User: My target is a protein adenylyltransferase: MMKFNEIKQMLAEHKQELKDKFRVKEIGVFGSYIRGKETEKSDVDMLVEFYGPPGWEFIDLEDYLSNLIGVKVDLVMKTALKPRIGKHILREVQYI
The starting design is an 86-residue minibinder: SLEKELKDFIILLVLLTKLKIYERVVKETGDKGKIKKAIDRITSLYEKEIERQIEKNPEFKKYFEAFKRSKSNQEFKKYVLKELAK

Backbone model:
């Protein structure tokens, strides 16, 4: 089972490709993988911001990340977070 | 353009599926009723916006129906691209 530090390193190694191919401005991990409570069935929760409104990049990036990590990625757009509820995500997210 | 409006509609559909993440992240709060109400309100707002977009562009209904049937976002994307090629 892949751990957060391995996921972090893999994202860092691909950071230029994420920017160039998917227009990723910022990406981070939150949820069970940050808290060390992941199981083999756990999705990897990721928070992303794009350089502008995404099109298909949002769907394509989620699939790309899932294939890269080998675990299902549940991708959330930072710009779509609702303020009061989203603050819980923002407090724990670790950016790459 | 109509393609831009359709892309915005598709993103709206995908965002609705992400509301479950809020429930997962905040279920440890002491006021589950208050969180539940907030999530229900946000869900209703998304659903009303989807209805409004379909009313404005009735052909978007087939994309909404296909989204509900699709097993993955990539399967849905393939459907959309096929329909646009017609």
């Amino acid at each position: 089972m892949m751990k957060f530090n391995e996921i972090k390193q893999m994202l860092a190694e691909h950071k230029q490709e994420l920017k160039d191919k998917f227009r990723v401005k910022e990406i981070g991990v939150f949820g069970s993988y940050i808290r060390g409570k992941e199981t083999e069935k756990s999705d990897v929760d990721m928070l992303v911001e794009f350089y502008g409104p995404p099109g298909w990049e949002f769907i394509d990036l989620e699939d790309y990340l899932s294939n890269l990590i080998g675990v299902k990625v549940d991708l959330v757009m930072k710009t779509a977070l609702k303020p009061r509820i989203g603050k819980h995500i923002l407090r724990e997210v670790q950016y790459i | 353009s109509l393609e831009k409006e359709l892309k915005d509609f598709i993103i709206l559909l995908v965002l609705l599926t992400k509301l479950k993440i809020y429930e997962r992240v905040v279920k440890e709060t002491g006021d589950k009723g208050k969180i539940k109400k907030a999530i229900d309100r946000i869900t209703s707002l998304y659903e009303k916006e989807i209805e409004r977009q379909i009313e404005k562009n009735p052909e978007f209904k087939k994309y909404f129906e296909a989204f509900k049937r699709s097993k993955s976002n990539q399967e849905f994307k393939k459907y959309v691209l096929k329909e646009l090629a017609k």
How does it sit?

Model: Binder helix 1 runs across the target: I10, I11 and V14 cover a hydrophobic patch of target W56, F58 and I59, while K18 and R24 pair with acidic side chains. Binder helix 2 lies by target K82 and I85, and helix 4 meets target W56 through D63. All structures and binding effects here are computed and would need experiments to confirm them.

User: The first mutant combines K18Y, I42W, N73I and V80M. K18 bridges to target E62 and D74 and contacts F58 and L75; the other three touch target K82, I59 and W56, respectively. Would this help or hurt the interaction?

Model: Hurt, badly, in the prediction. No reliable bound arrangement emerges. Losing the lysine's salt bridges while adding bulk is a plausible cause, but the four edits cannot be separated.

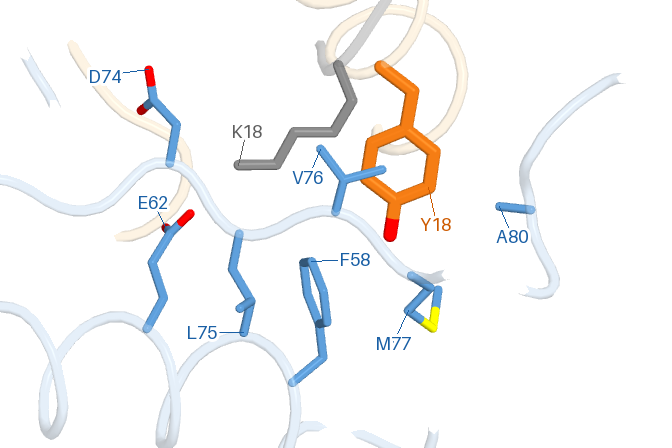
K18Y near target F58, E62, D74 and L75, with the old side chain gray, the new one orange and target residues blue. In every panel, a dashed line is a polar contact in that particular model; the description keeps to bonds found in a majority of the models.

User: K4, early in helix 1, has no lasting target contact. What is the expected affinity change for K4R?

Model: An increase, so this becomes the parent sequence. R4 makes no lasting contact either. Binder T29 gains target H88 and binder K18 loses target F58, but these shifts do not explain the gain.

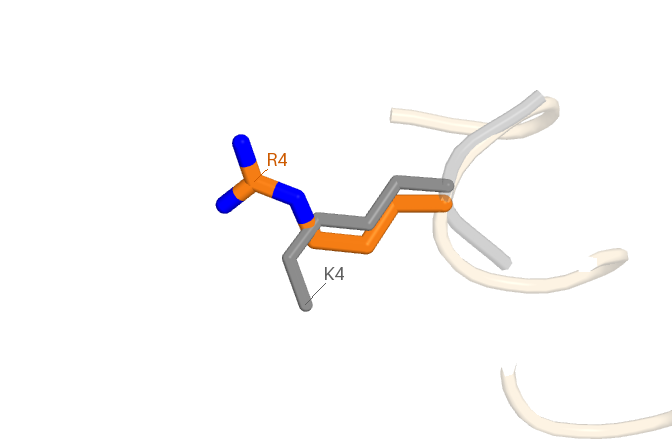
K4R, with no target residue near enough to draw.

User: Next come K7Q, V25L, A38E and I42E. K7 grazes target G55, V25 touches target F30 and I89, and in helix 2, A38 meets target I85 and I42 target K82. Does this mutant retain less affinity than the parent sequence?

Model: No, it is predicted to hold more, and all four edits carry forward. Q7 reaches target W56, and L25 covers target I85 and I89. E38 lies along target K82 through R84 and hydrogen-bonds to the R84 and I85 backbone, while E42 bridges to target K82. Acids plausibly suit this basic stretch, though no single edit can claim the gain.

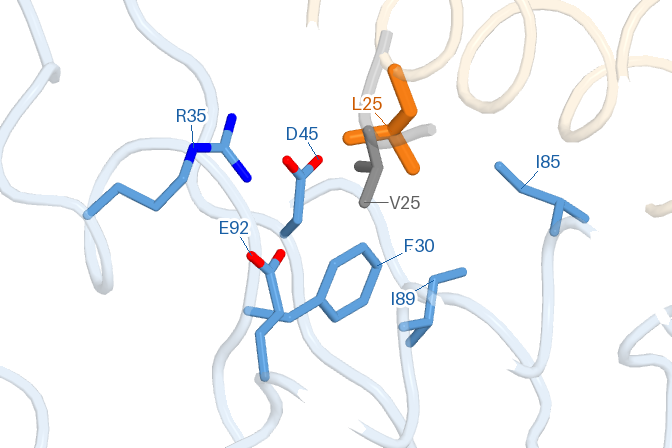
V25L amid target F30, R35, D45, I85, I89 and E92.

User: Can you tell me whether R4V, L15M, I21D and E42Q together improve or worsen binding? In the parent sequence, R4 now hydrogen-bonds to the target P54 backbone, L15 touches target A80, I21 touches target D74, and E42 pairs with target K82.

Model: They worsen predicted binding sharply. M15 reaches more hydrophobic surface, but V4 loses the hydrogen bond, Q42 trades the salt bridge for a backbone bond, and D21 puts negative charge beside target D74. Binder R24 also loses its bridge to target D45. Charge repulsion is one likely contributor.

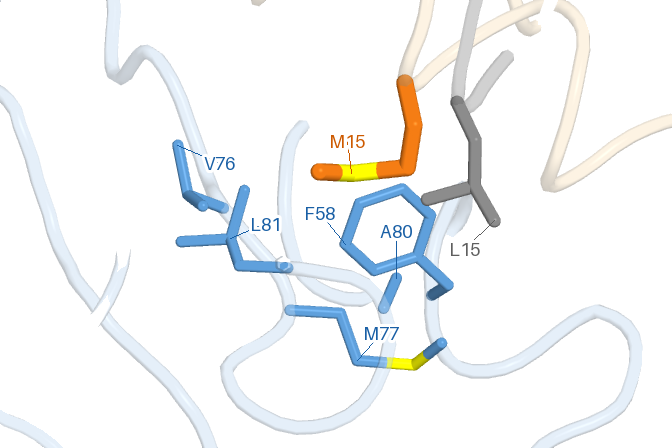
L15M near target F58, V76, M77, A80 and L81.

User: Y22 in helix 1 rests against target I85 and I89. What's the binding outcome of Y22R?

Model: A predicted reduction. R22 keeps only target I85, and binder E38 loses its hydrogen bonds to the target backbone. A flexible, charged side chain probably covers these isoleucines less well than a ring.

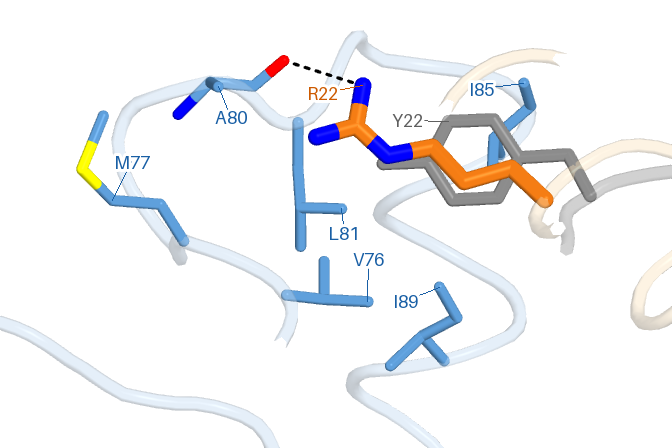
Y22R near target L81, I85 and I89.

User: V14 touches target F58 and I59, I21 target D74, I35 target I85 and H88, and E42 target K82. Would V14A, I21T, I35F and E42P help or hurt?

Model: Hurt, by a large computed margin. A14 keeps its partners with a smaller side chain, T21 hydrogen-bonds to target D74, F35 shifts to target R84 and I85, and P42 loses the salt bridge. Proline may disrupt helix 2 and alanine may underfill the hydrophobic patch, but neither is isolated here.

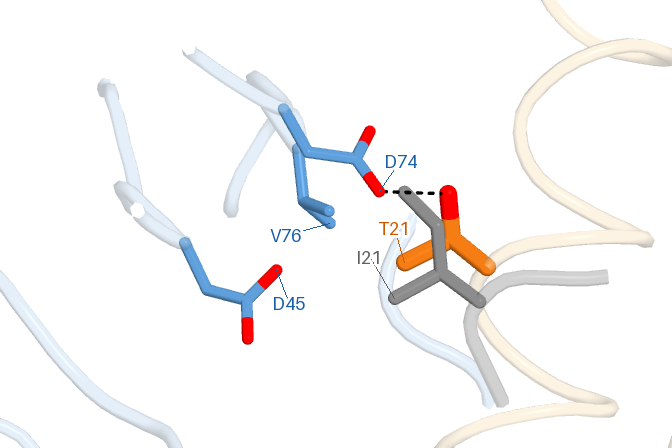
I21T beside target D45, D74 and V76.

User: Q7 lies against target W56. What affinity change is expected for Q7E?

Model: None to speak of, so Q7 stays. E7 only brushes target G55, and binder L81 also loses target W56. These contacts at the patch's edge appear dispensable.

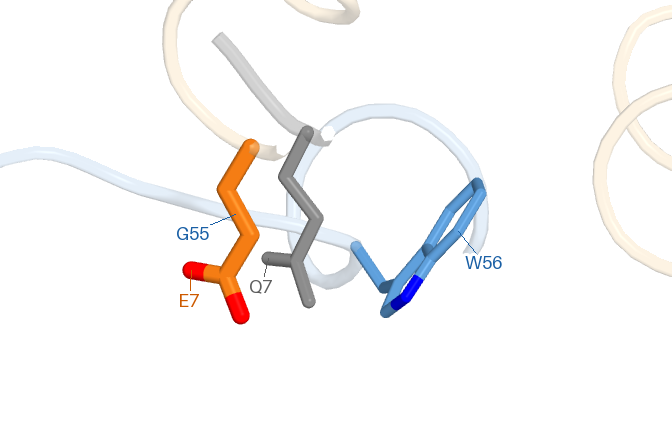
Q7E beside target G55 and W56.

User: Consider K18V, I21H, T29L and K77L. K18 bridges to target E62 and contacts F58 and L75, I21 touches target D74, and loop residue T29 skims target H88. K77 in helix 4 contacts target W56 and bridges to D60. Does this mutant retain less affinity?

Model: Yes, far less in the model, and the binder shifts position. H21 hydrogen-bonds to target D45, L29 meets target H88, and L77 moves to target I59, but V18 hardly reaches the target. Both lysine salt bridges disappear, which may remove charge pairing that holds the helices in place.

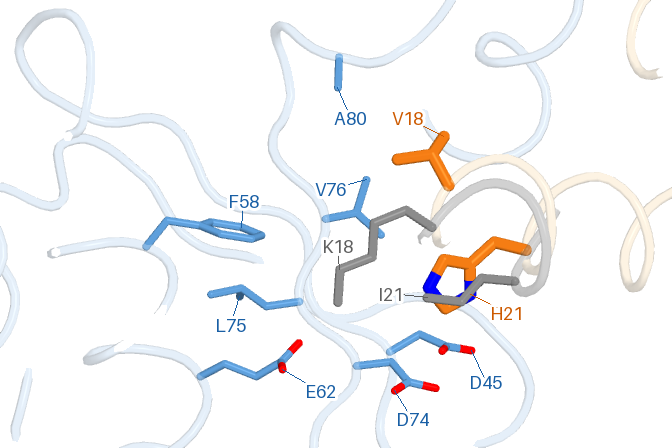
I21H and K18V near target D45, F58, E62, D74 and L75.

User: I10 and V80 both contact target W56, E28 pairs with target R35, and E38 binds along target K82 through I85. Do I10N, E28D, E38L and V80I improve or worsen binding?

Model: They worsen it greatly in the prediction, leaving no dependable pose. Asparagine may suit the tryptophan surface poorly, and a leucine side chain cannot accept backbone hydrogen bonds, but blame remains uncertain.

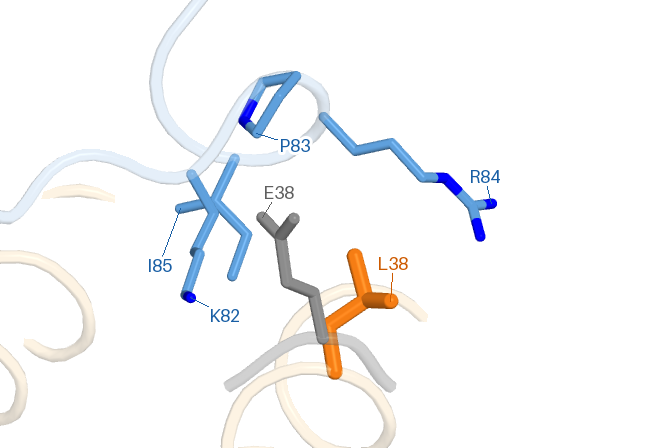
E38L beside target K82, P83, R84 and I85.

User: What's the outcome of L15I, N73K, V80I and L81I? L15 touches target A80. In helix 4, N73 touches target I59 and hydrogen-bonds to E62, while V80 and L81 contact target W56.

Model: A reduction in modelled binding. I15 and I80 keep their partners and K73 gains a salt bridge to target E62, but binder I81 loses target W56. Three β-branched isoleucines may fit these helices less well; the contacts alone do not settle it.

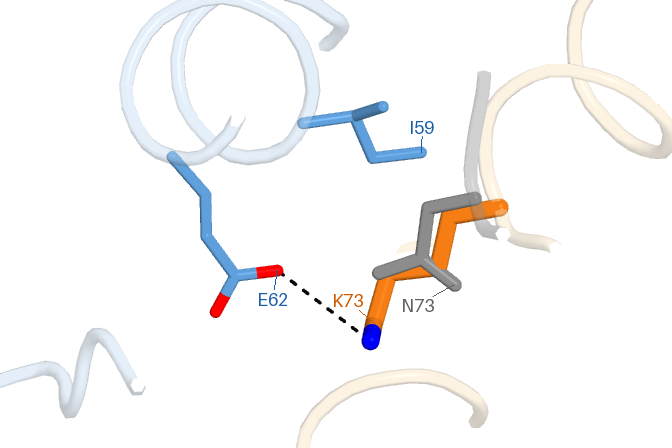
N73K beside target I59 and E62.

User: I35 in helix 2 sits against target I85 and H88. Would I35R help or hurt?

Model: Neither, really, as predicted, so I35 stays. The new arginine gives up both contacts and sits near the like-charged target R84, while binder Y22 gains a hydrogen bond to the target K82 backbone. The position seems tolerant.

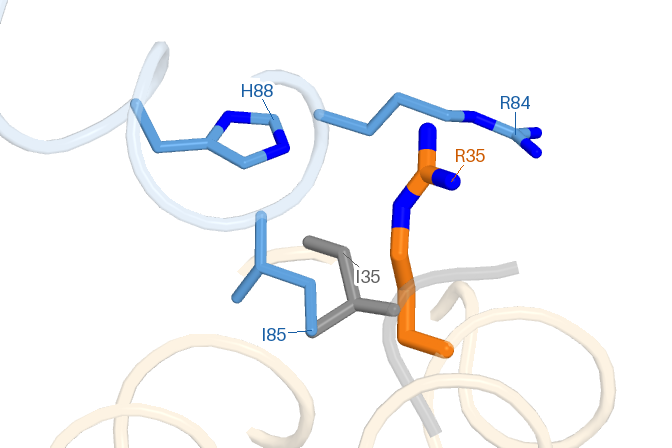
I35R near target R84, I85 and H88.

User: K34 touches target R84, placing two positive charges together. What is the expected affinity change for K34E?

Model: Essentially none, and K34 is kept. E34 still touches target R84 and removes the like-charge pairing, but forms no salt bridge. Water may screen these charges enough that reversing one matters little.

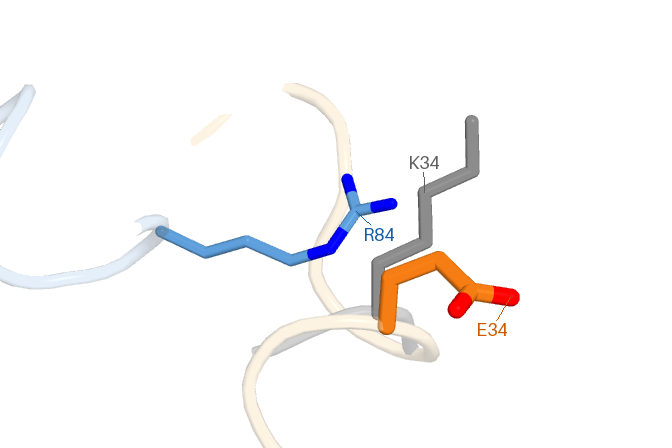
K34E beside target R84.

User: L15, midway along helix 1, contacts target A80. Does L15Q retain less affinity than the parent sequence?

Model: No, it is predicted to hold more, making it the new parent sequence. Q15 lies against target M77 instead. Binder Q7 gains a hydrogen bond to the target W56 backbone, binder I11 reaches target G55, and binder D31 meets target R84, although R4 loses its bond to target P54. Glutamine may let helix 1 settle more favorably.

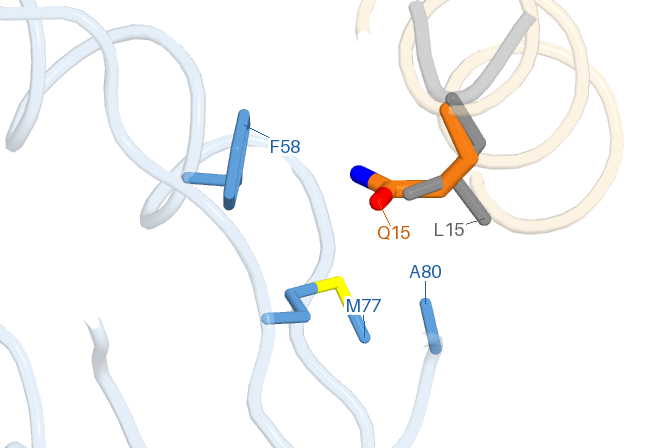
L15Q near target F58, M77 and A80.

User: Binder L81 in helix 4 touches target W56. Can you tell me whether L81K improves or worsens binding?

Model: Neither; it looks neutral in the model, so the leucine stays. K81 still touches target W56, probably through its carbon chain, and losing the binder's D31 and I35 contacts with target R84 seems to cost little.

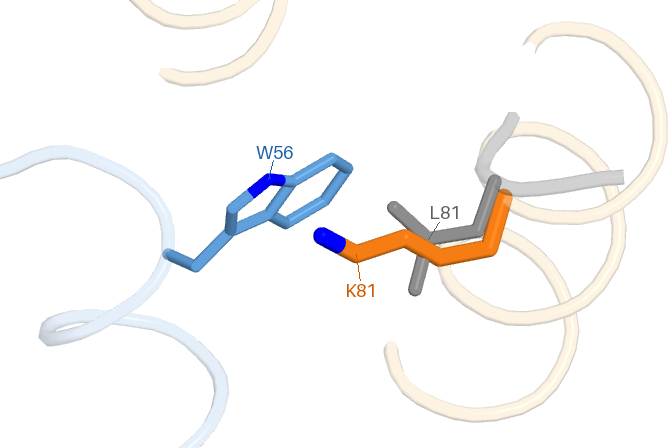
L81K beside target W56.

User: I21 contacts target F30 and D74, and Y22 covers target I85 and I89 and bonds to the K82 backbone. D31 bridges to target R84, and E38 bonds to the target R84 and I85 backbone. What's the outcome of I21A, Y22W, D31H and E38W?

Model: A predicted reduction. A21 scarcely reaches target D74, W22 keeps the isoleucines but loses its hydrogen bond, H31 turns to target H88, and W38 retains only target R84. The larger rings apparently fail to offset the lost polar contacts and the smaller residue at 21.

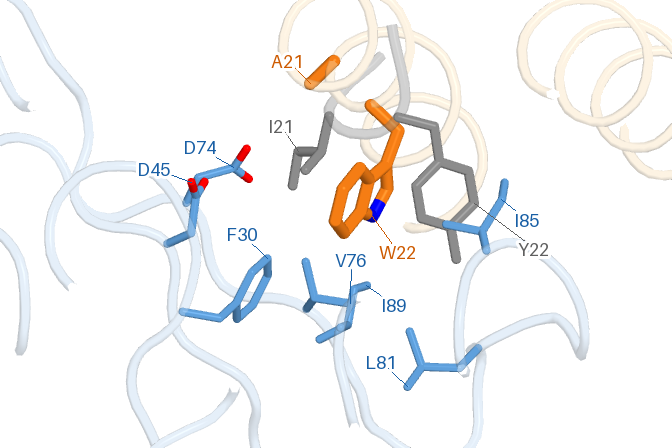
Y22W and I21A near target F30, D74, I85 and I89.

User: With Q15 in place, Y22 bonds to the target K82 backbone and touches K82, I85 and I89. Would Y22R help or hurt in this parent sequence?

Model: Hurt, according to the prediction. R22 again retains only target I85, and binder L25 loses that residue. The same result in two backgrounds suggests that tyrosine suits this hydrophobic spot better.

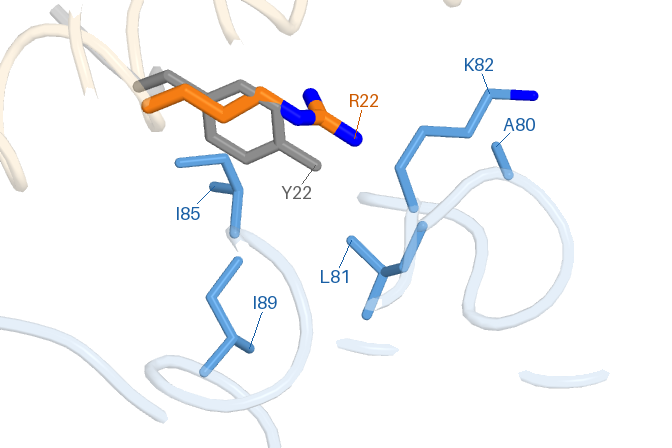
Y22R near target A80, L81, K82, I85 and I89.

User: E42 touches and forms a salt bridge with target K82. What affinity change is expected for E42A?

Model: None of note, so E42 stays. A42 still touches target K82 without the bridge. That charge pair therefore seems to contribute little, perhaps because water competes for it.

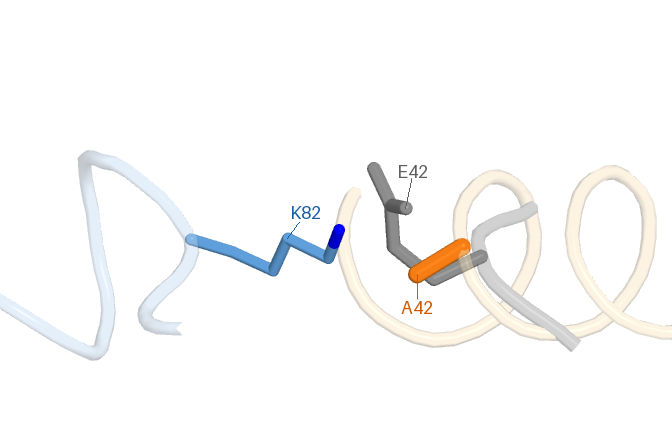
E42A beside target K82.

User: Which design comes out best overall?

Model: The one carrying K4R, K7Q, L15Q, V25L, A38E and I42E, with a confidently modelled interface and far better predicted binding than the start.
Its sequence is: SLERELQDFIILLVQLTKLKIYERLVKETGDKGKIKKEIDRETSLYEKEIERQIEKNPEFKKYFEAFKRSKSNQEFKKYVLKELAK

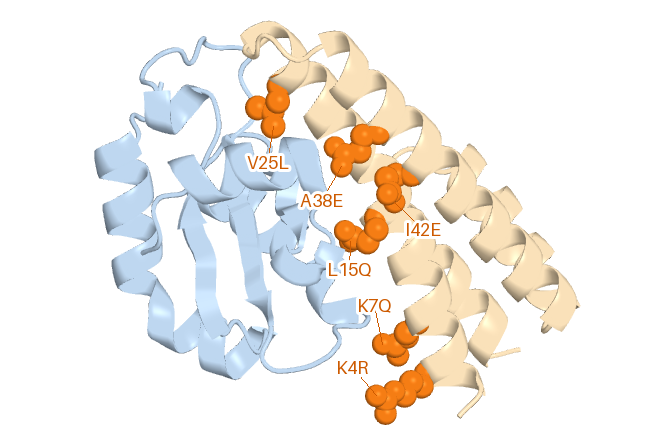
The final complex, with the target pale blue, the binder pale orange and side chains that differ from the start as orange spheres.

User: So what does this target want from a binder?

Model: The predictions favor hydrophobic side chains at binder 10, 11, 14 and 80 over target W56, F58 and I59, and Y22 and L25 over target I85 and I89. They favor binder K18, R24 and K77 facing target E62, D45, D74 and D60, with I21 alongside, and binder E38 accepting hydrogen bonds from the target R84 and I85 backbone. Most of this rests on contacts and combined edits. Single edits support glutamine at 15, tyrosine over arginine at 22, and, for unclear reasons, arginine at 4.

Binder positions 7, 34, 35, 42 and 81 each tolerate the single substitution tried. The predictions argue against arginine at 22 and, less certainly, against removing K18 or E38, placing an acid beside target D74, or putting proline in helix 2.